# Side-chain recognition between a minibinder and a DUF3502 protein

The target was a DUF3502 domain-containing protein from Lachnospiraceae, possibly a single domain of the full protein.

Target sequence: MINMPPPVDTLVPGLAFEGEDAKIVTEGTLTIGGYVSQAQVQFIDGNLDIEKDWDAYIQKLKDMGVEEYIAAYQRGYDAYMAAAEAAGN

The site was a largely helical surface bordered by a loop, with aliphatic and aromatic side chains interspersed with polar ones. Its partner was a helical minibinder of 83 residues.

Starting design: DMIFIAVLSFIYEVVGPEEFPKVLRILIFNPRLYYLTVKIMKEKSPKKREKILEKMEKEAKKLSKKDRKVFERFIEKIKKYFQ

The predicted pose of the binder on its target:
């Protein structure tokens, strides 16, 4: 059994990432995904306050590379859509 | 860790590749919607799922117009996914 995060192609079947995008998505899933999951509990429990702690939450995500993470997924899905279109017509 | 991975798989199964990055971004930036998505993934009761969907619709009204339209499409596809 794998004790590490699964490779991106087993996580979201059908995606093919190129270059550094596979690394960005794999690493971001661990770091950003862990943070998002923990933070949402804290916002629900009231340990973080949406009005007071939102900007810090967003800045932390940016510091972790969330914009690059989302962009890498977008490139993977754009390539998937282009390949599917080419194969089908 | 494992919860986030399950959320990624759920989004993909529900909306497919075109909408996946759009929905993912909304969930990452909106913890209450993320929480409700985790809840509905795990909920086996159709009646309880309907209550969660109502809360998702209410929270989605707080989004920008563009993001709300994306998320409302996600909600509609969740309904079909569980039919």
């Amino acid at each position: 059994m794998i004790n590490m995060p699964p490779p991106v192609d087993t996580l979201v079947p059908g995606l093919a990432f190129e270059g550094e995008d596979a690394k960005i998505v794999t690493e971001g899933t661990l770091t950003i995904g862990g943070y998002v999951s923990q933070a949402q509990v804290q916002f629900i429990d009231g340990n973080l306050d949406i009005e007071k702690d939102w900007d810090a939450y967003i800045q932390k995500l940016k510091d972790m590379g969330v914009e690059e993470y989302i962009a890498a997924y977008q490139r993977g899905y754009d390539a998937y859509m282009a390949a599917a279109e080419a194969a089908g017509n | 860790d494992m919860i986030f991975i399950a959320v990624l798989s759920f989004i993909y199964e529900v909306v497919g590749p075109e909408e996946f990055p759009k929905v993912l971004r909304i969930l990452i930036f909106n913890p209450r919607l993320y929480y409700l998505t985790v809840k509905i993934m795990k909920e086996k009761s159709p009646k309880k799922r309907e209550k969660i969907l109502e809360k998702m619709e209410k929270e989605a009204k707080k989004l920008s117009k563009k993001d709300r339209k994306v998320f409302e499409r996600f909600i509609e596809k969740i309904k079909k996914y569980f039919q």

None of these binders was made or assayed; all structures and binding effects are predictions.

In the starting model, binder helix 1 lay against target L11 to P13 and T29 to V36. Helix 2 crossed the target's surface from Y57 to Y77, and helix 3 met target S37, Q40, F43 and I44. Replacements always refer to the binder, and each mutant was built on, and compared with, the best design so far.

## I5L/L8I/Y12H/Y34R

In terms of predicted binding, I5L/L8I/Y12H/Y34R was a large step backward. Binder I5 had rested on target P6 and L11, with L8 grazing the surface nearby. Binder Y12 had hydrogen-bonded to the target's P13 backbone, and binder Y34 to target S37. The mutant could not be placed reliably, and no single replacement could be blamed.

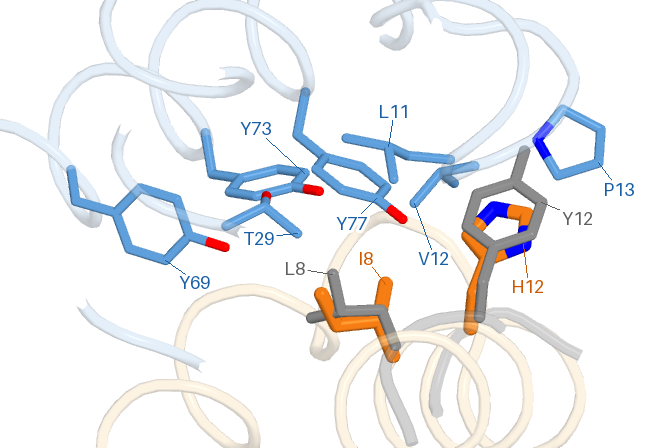
Y12H and L8I near target L11, V12, P13 and Y73, with old side chains gray, new ones orange and target residues blue. Here and below, any dashes link polar atoms that lie close in one sampled model; the discussion ignores those that don't recur across predictions.

## I28F

The expectation was that I28F would leave binding about unchanged. In helix 2, the ring kept isoleucine's contacts with target V36, V66 and Y69, exchanging L61 for I32 and I70. The backbone hydrogen bond to target Y57 survived. This hydrophobic patch apparently accepted either shape, and isoleucine was retained.

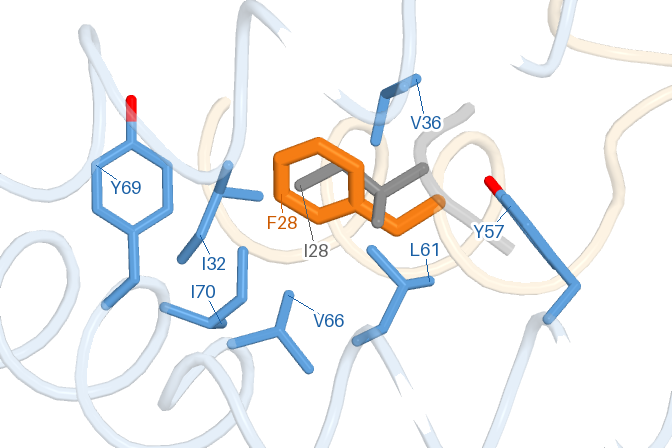
I28F among target I32, V36, L61, V66 and Y69.

## F4T/Y12L

The computed outcome of F4T/Y12L for engagement of the target was a large loss. Binder F4 had covered target T29, G33, V36 and Y69, while binder Y12 lay on the target loop. Removing both rings from helix 1 plausibly cost too much packing, although no dependable complex emerged to show it.

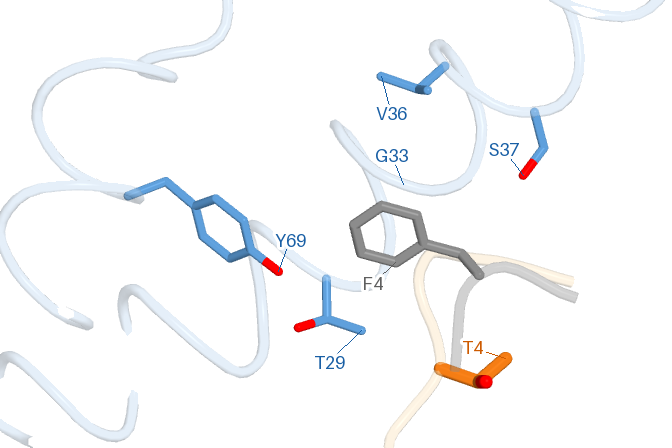
F4T beside target T29, G33, V36 and Y69.

## L8M/F20Y/F29N/P31D

The L8M/F20Y/F29N/P31D mutant showed much poorer predicted binding, with no settled position on the target. Binder L8 had made only glancing contact, and F20 had touched target V12 and Y73. Binder F29 had met target I58, L61 and V66, and binder P31 target Q40, F43 and Y57. An amide and a carboxylate may have been costly to bury against these largely nonpolar patches.

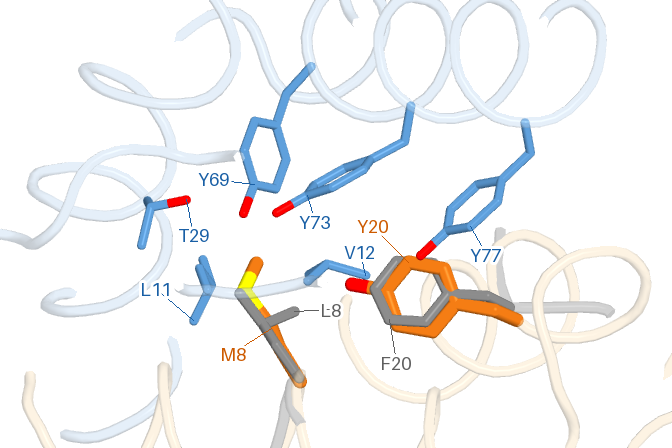
L8M and F20Y, laid onto the earlier pose, near target L11, V12, Y69 and Y73.

## I5A/I28H

For modelled binding, I5A/I28H was a major setback, and the binder's placement became uncertain. Alanine shortened the helix 1 side chain that had reached target P6 and L11. Histidine put a polar ring where isoleucine had met target V36, L61, V66 and Y69. Since phenylalanine was tolerated there, any harm from histidine more likely reflected polarity than size.

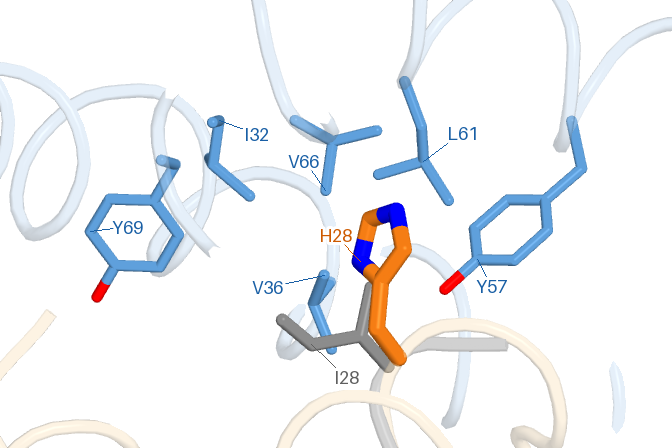
I28H, laid onto the earlier pose, among target V36, L61, V66 and Y69.

## S9V/F20W/F29W/Y35Q

S9V/F20W/F29W/Y35Q was expected to weaken binding greatly. Binder S9 had only brushed target L11, while binder Y35 had leaned on target I44. Both helix 2 phenylalanines already lay against the target, so tryptophans may have crowded the interface. Without a trustworthy bound structure, that remained conjecture.

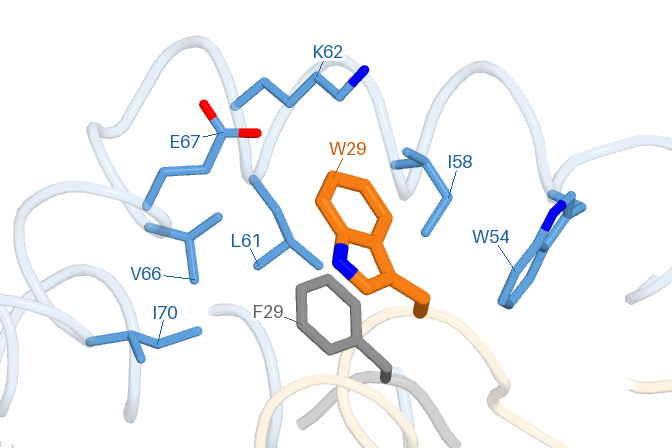
F29W near target W54, I58, L61 and V66.

## D1L/F4Q

For target engagement, the predicted result of D1L/F4Q was a severe loss, leaving no well-defined complex. Binder D1, at the chain's tip, had lacked a steady partner, whereas F4 had lain over target G33 and its neighbours. Glycine leaves room on a helix for a flat ring, making the loss of phenylalanine the likelier cause.

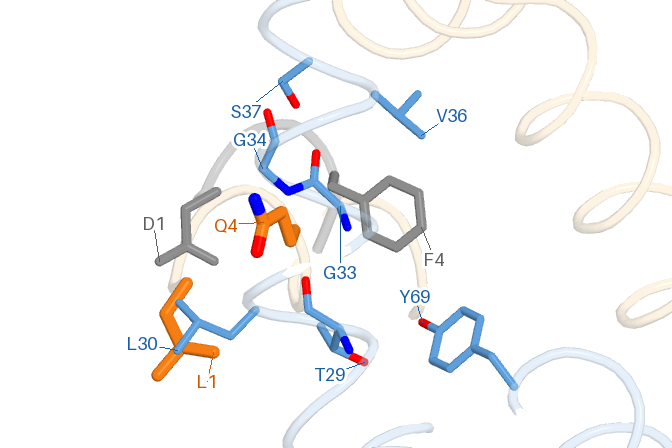
F4Q and D1L near target T29, L30, G33 and V36.

## P17M/F20S/R25M/P31L

The P17M/F20S/R25M/P31L mutant showed far poorer computed binding and could not be positioned with confidence. Binder P17, in a loop, had contacted target Y77 and Y80; binder F20, target V12 and Y73; binder R25, target I70; and binder P31, target Q40, F43 and Y57. Replacing both prolines and an aromatic ring could have disturbed backbone shape as well as packing.

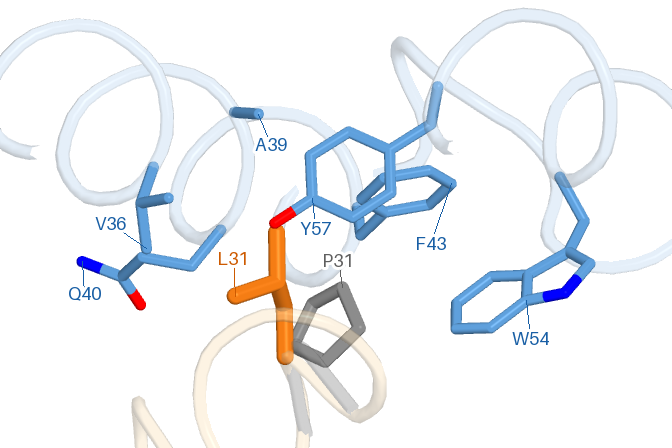
P31L, laid onto the earlier pose, near target Q40, F43 and Y57.

## F20V/R25M

In predicted binding, F20V/R25M fell far behind the best design so far. Valine may have been too short to span target V12 and Y73 from helix 2, while methionine removed the charge from a side chain that had rested on target I70. No reliable arrangement emerged, and the two effects could not be separated.

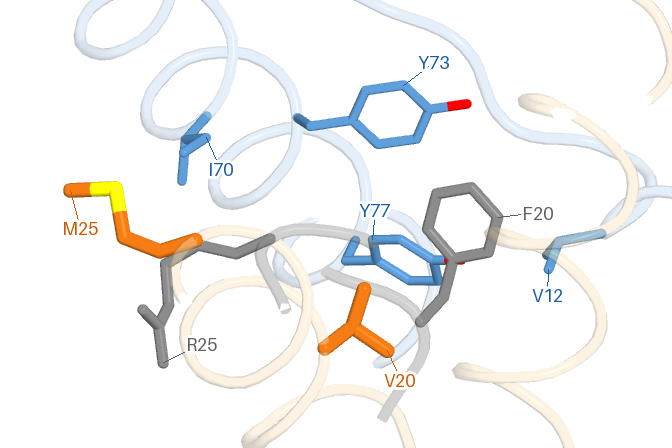
F20V and R25M near target V12, I70 and Y73.

## D1T/F20Y

The prediction was that D1T/F20Y would weaken binding. Threonine gave the previously unengaged first residue a contact with target L30. Tyrosine kept target Y73 but left V12 for Y77, suggesting that its hydroxyl suited the nonpolar loop contact poorly, though F20Y was not examined alone.

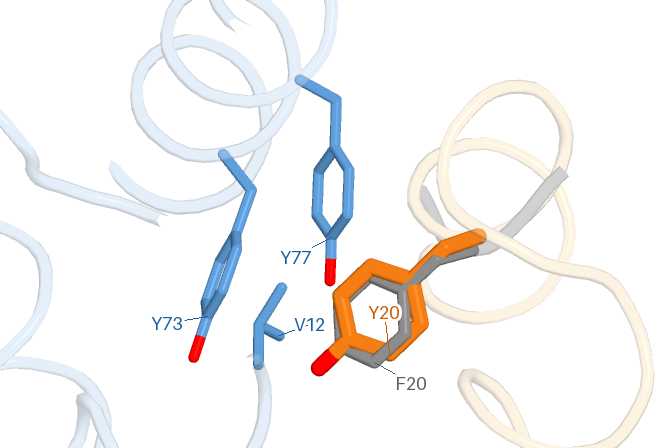
F20Y beside target V12, Y73 and Y77.

## I3E

The modelled outcome of I3E for engagement of the target was an improvement. Isoleucine in helix 1 had scarcely reached target S37, whereas glutamate hydrogen-bonded to it, probably a better match for a hydroxyl. Elsewhere, binder Y12 shifted its hydrogen bond from the backbone of target P13 to that of G14, and binder P17 lost target Y80. I3E was carried forward.

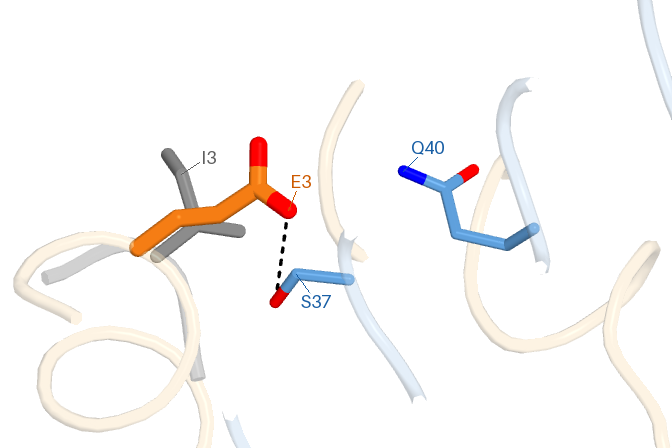
I3E beside target S37 and Q40.

## E3R

The E3R mutant showed poorer predicted binding. Arginine merely skimmed target S37 and Q40, losing glutamate's hydrogen bond, and binder Y12 lost its bond to target G14. Added packing on target Y77 and Y80 did not compensate. A long polar side chain was apparently not enough, and a hydrogen-bond acceptor seemed preferable.

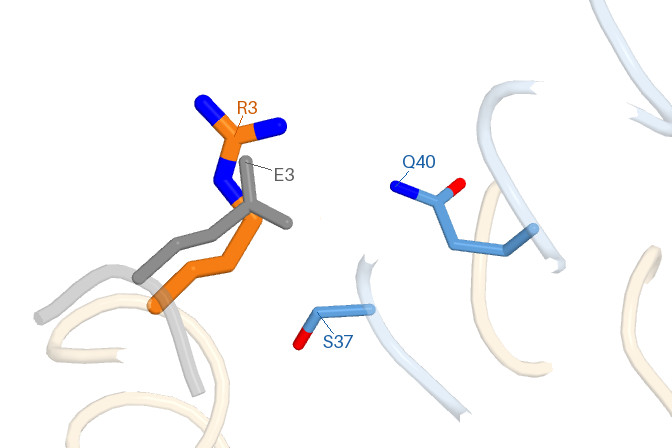
E3R beside target S37 and Q40.

## E18L/P21L

In terms of computed binding, E18L/P21L was a large step backward. Binder loop residue 18 moved from target Y77 to M81, while leucine at 21 kept proline's contacts with target Y73 and Q74. Farther away, binder F4 lost target Y69, and binder Y12 its bond to target G14. The local contacts did not explain so large a decline.

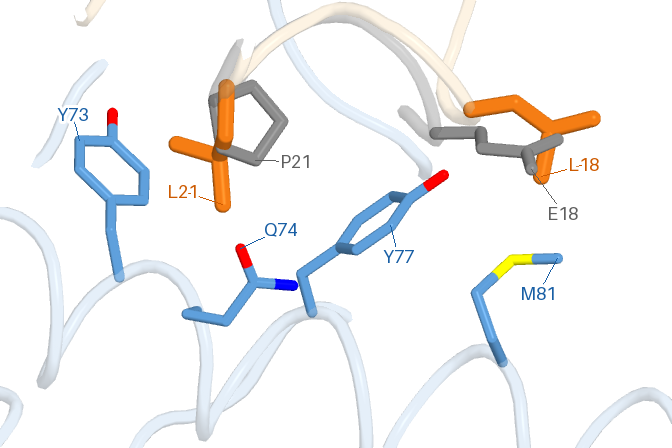
P21L and E18L near target Y73, Q74, Y77 and M81.

## P31T

P31T was predicted to weaken binding sharply. Threonine retained target F43 and Y57 but lost Q40. Hydrogen bonds from binder E3 to target S37, and from the binder's F29 backbone to target W54, also disappeared. Proline's rigid ring, early in helix 3, may have held the neighbouring helices in register.

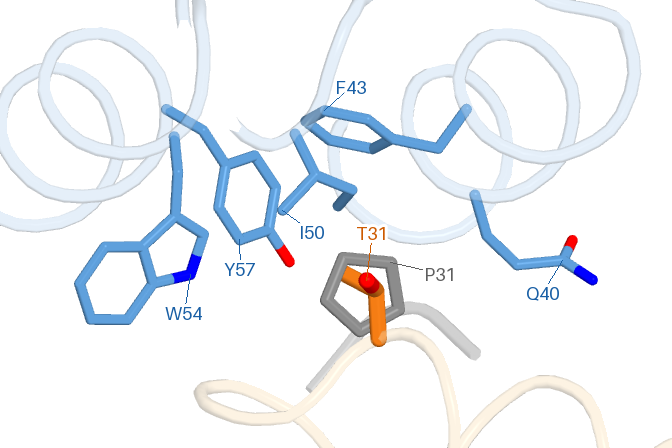
P31T near target Q40, F43, W54 and Y57.

## Y12K/Y81K

The predicted effect of Y12K/Y81K on engagement was a loss. Binder Y12 had covered target V12, P13 and L15 and bonded to the G14 backbone; lysine kept only P13. Binder position 81, in helix 5, had no steady target contact before or after, so reduced packing on the loop was the more direct explanation.

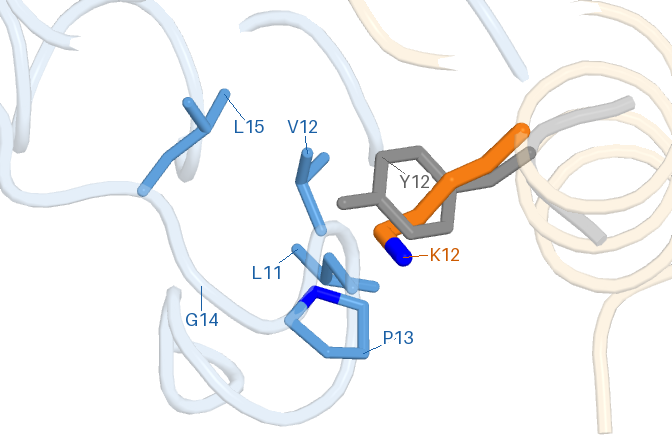
Y12K against the target loop from L11 to L15.

## Y12M

The Y12M mutant showed essentially unchanged binding in the model. Methionine lay against target V12 and L15 but gave up P13 and the hydrogen bond to G14. Nonpolar contact with this loop therefore seemed able to suffice without the bond. Tyrosine stayed in the design.

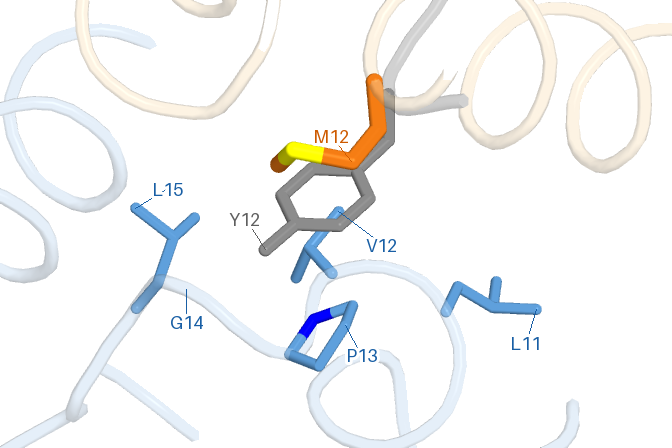
Y12M beside target V12, P13, G14 and L15.

## D1M/F29K

As to predicted binding, D1M/F29K was a step backward. Binder D1, which by now hydrogen-bonded to target S37, gave way to a methionine touching target T29 and L30; binder E3 also lost its bond to that serine. Lysine preserved the backbone bond to target W54 and contact with I58, but abandoned L61, V66 and I70. Either the polar or the hydrophobic losses could have been responsible.

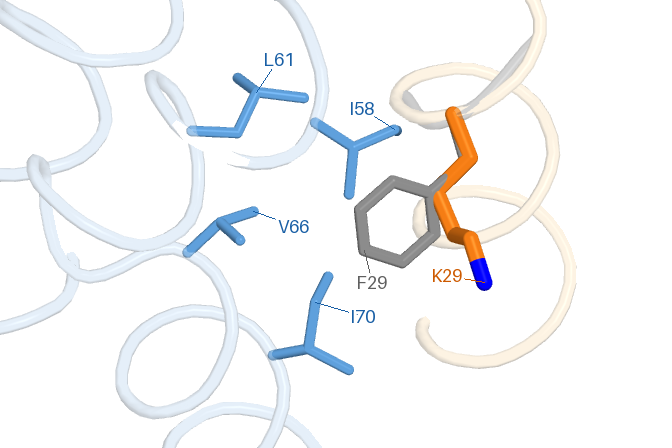
F29K near target I58, L61, V66 and I70.

## R32Y/Y35H

The expectation was that R32Y/Y35H would strengthen binding. In helix 3, arginine had hardly touched target I44 and I50, whereas tyrosine settled on I44. Histidine kept position 35's contact with target I44 and added packing and a hydrogen bond with Q40. Binder P31 meanwhile traded target Q40 for I50. The pair seemed to suit this mixed polar and nonpolar patch, and both replacements were carried forward.

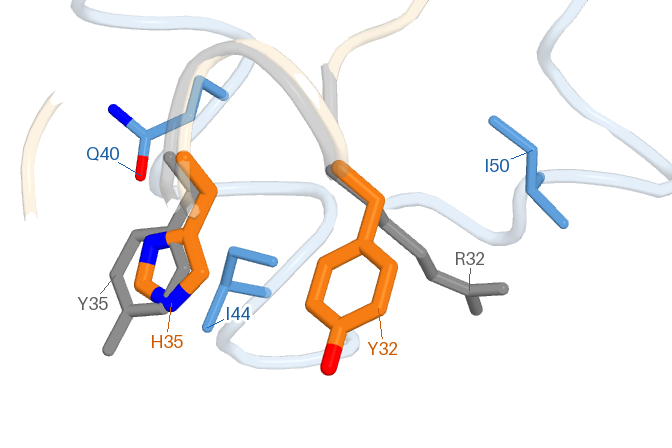
Y35H and R32Y near target Q40, I44 and I50.

## D1S/I11V/F29Y/E54K

The computed outcome of D1S/I11V/F29Y/E54K for engagement was an improvement. Binder residue 1 remained marginal, and binder positions 11 and 54 had no steady target contact. Tyrosine at 29 kept target I58, L61 and V66, lost I70, and made a backbone hydrogen bond to W54, as phenylalanine and lysine had in earlier models. Binder Y34 lost its bond to target S37. These contacts did not clearly explain the gain, and all four replacements were kept.

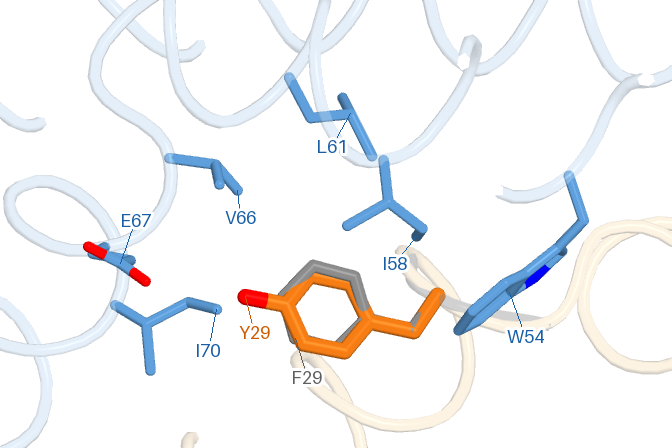
F29Y near target W54, I58, L61 and V66.

## The final design

The best design overall carried D1S/I3E/I11V/F29Y/R32Y/Y35H/E54K. It was predicted to bind far better than the starting design, with a confidently modelled interface.

Final sequence: SMEFIAVLSFVYEVVGPEEFPKVLRILIYNPYLYHLTVKIMKEKSPKKREKILKKMEKEAKKLSKKDRKVFERFIEKIKKYFQ

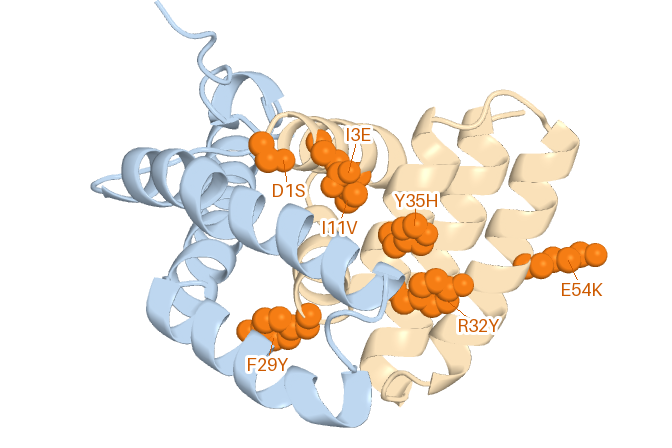
The final complex, with the target pale blue, the binder pale orange and side chains that differ from the start as orange spheres.

## What this target wants from a binder

The predictions favored a broad hydrophobic face: binder F4 over target G33 and V36, binder F20 between target V12 and Y73, and binder Y34 against target V36 and Q40. Around target L61 and V66, isoleucine or phenylalanine served at binder position 28, and phenylalanine or tyrosine at 29. The target loop accepted tyrosine or methionine at binder position 12, and proline was favored at 31, against target F43 and Y57.

Beside this face, they favored matched polar partners: glutamate at binder position 3 for target S37, and histidine at 35, together with tyrosine at 32, for target Q40 and I44.

The clearest things to avoid were threonine at binder position 31 and arginine in place of E3. Predicted binding also fell in mutants that replaced binder F4, F20 or P21, or introduced lysine at 12, histidine at 28, or asparagine or lysine at 29, although those warnings rested on combined replacements.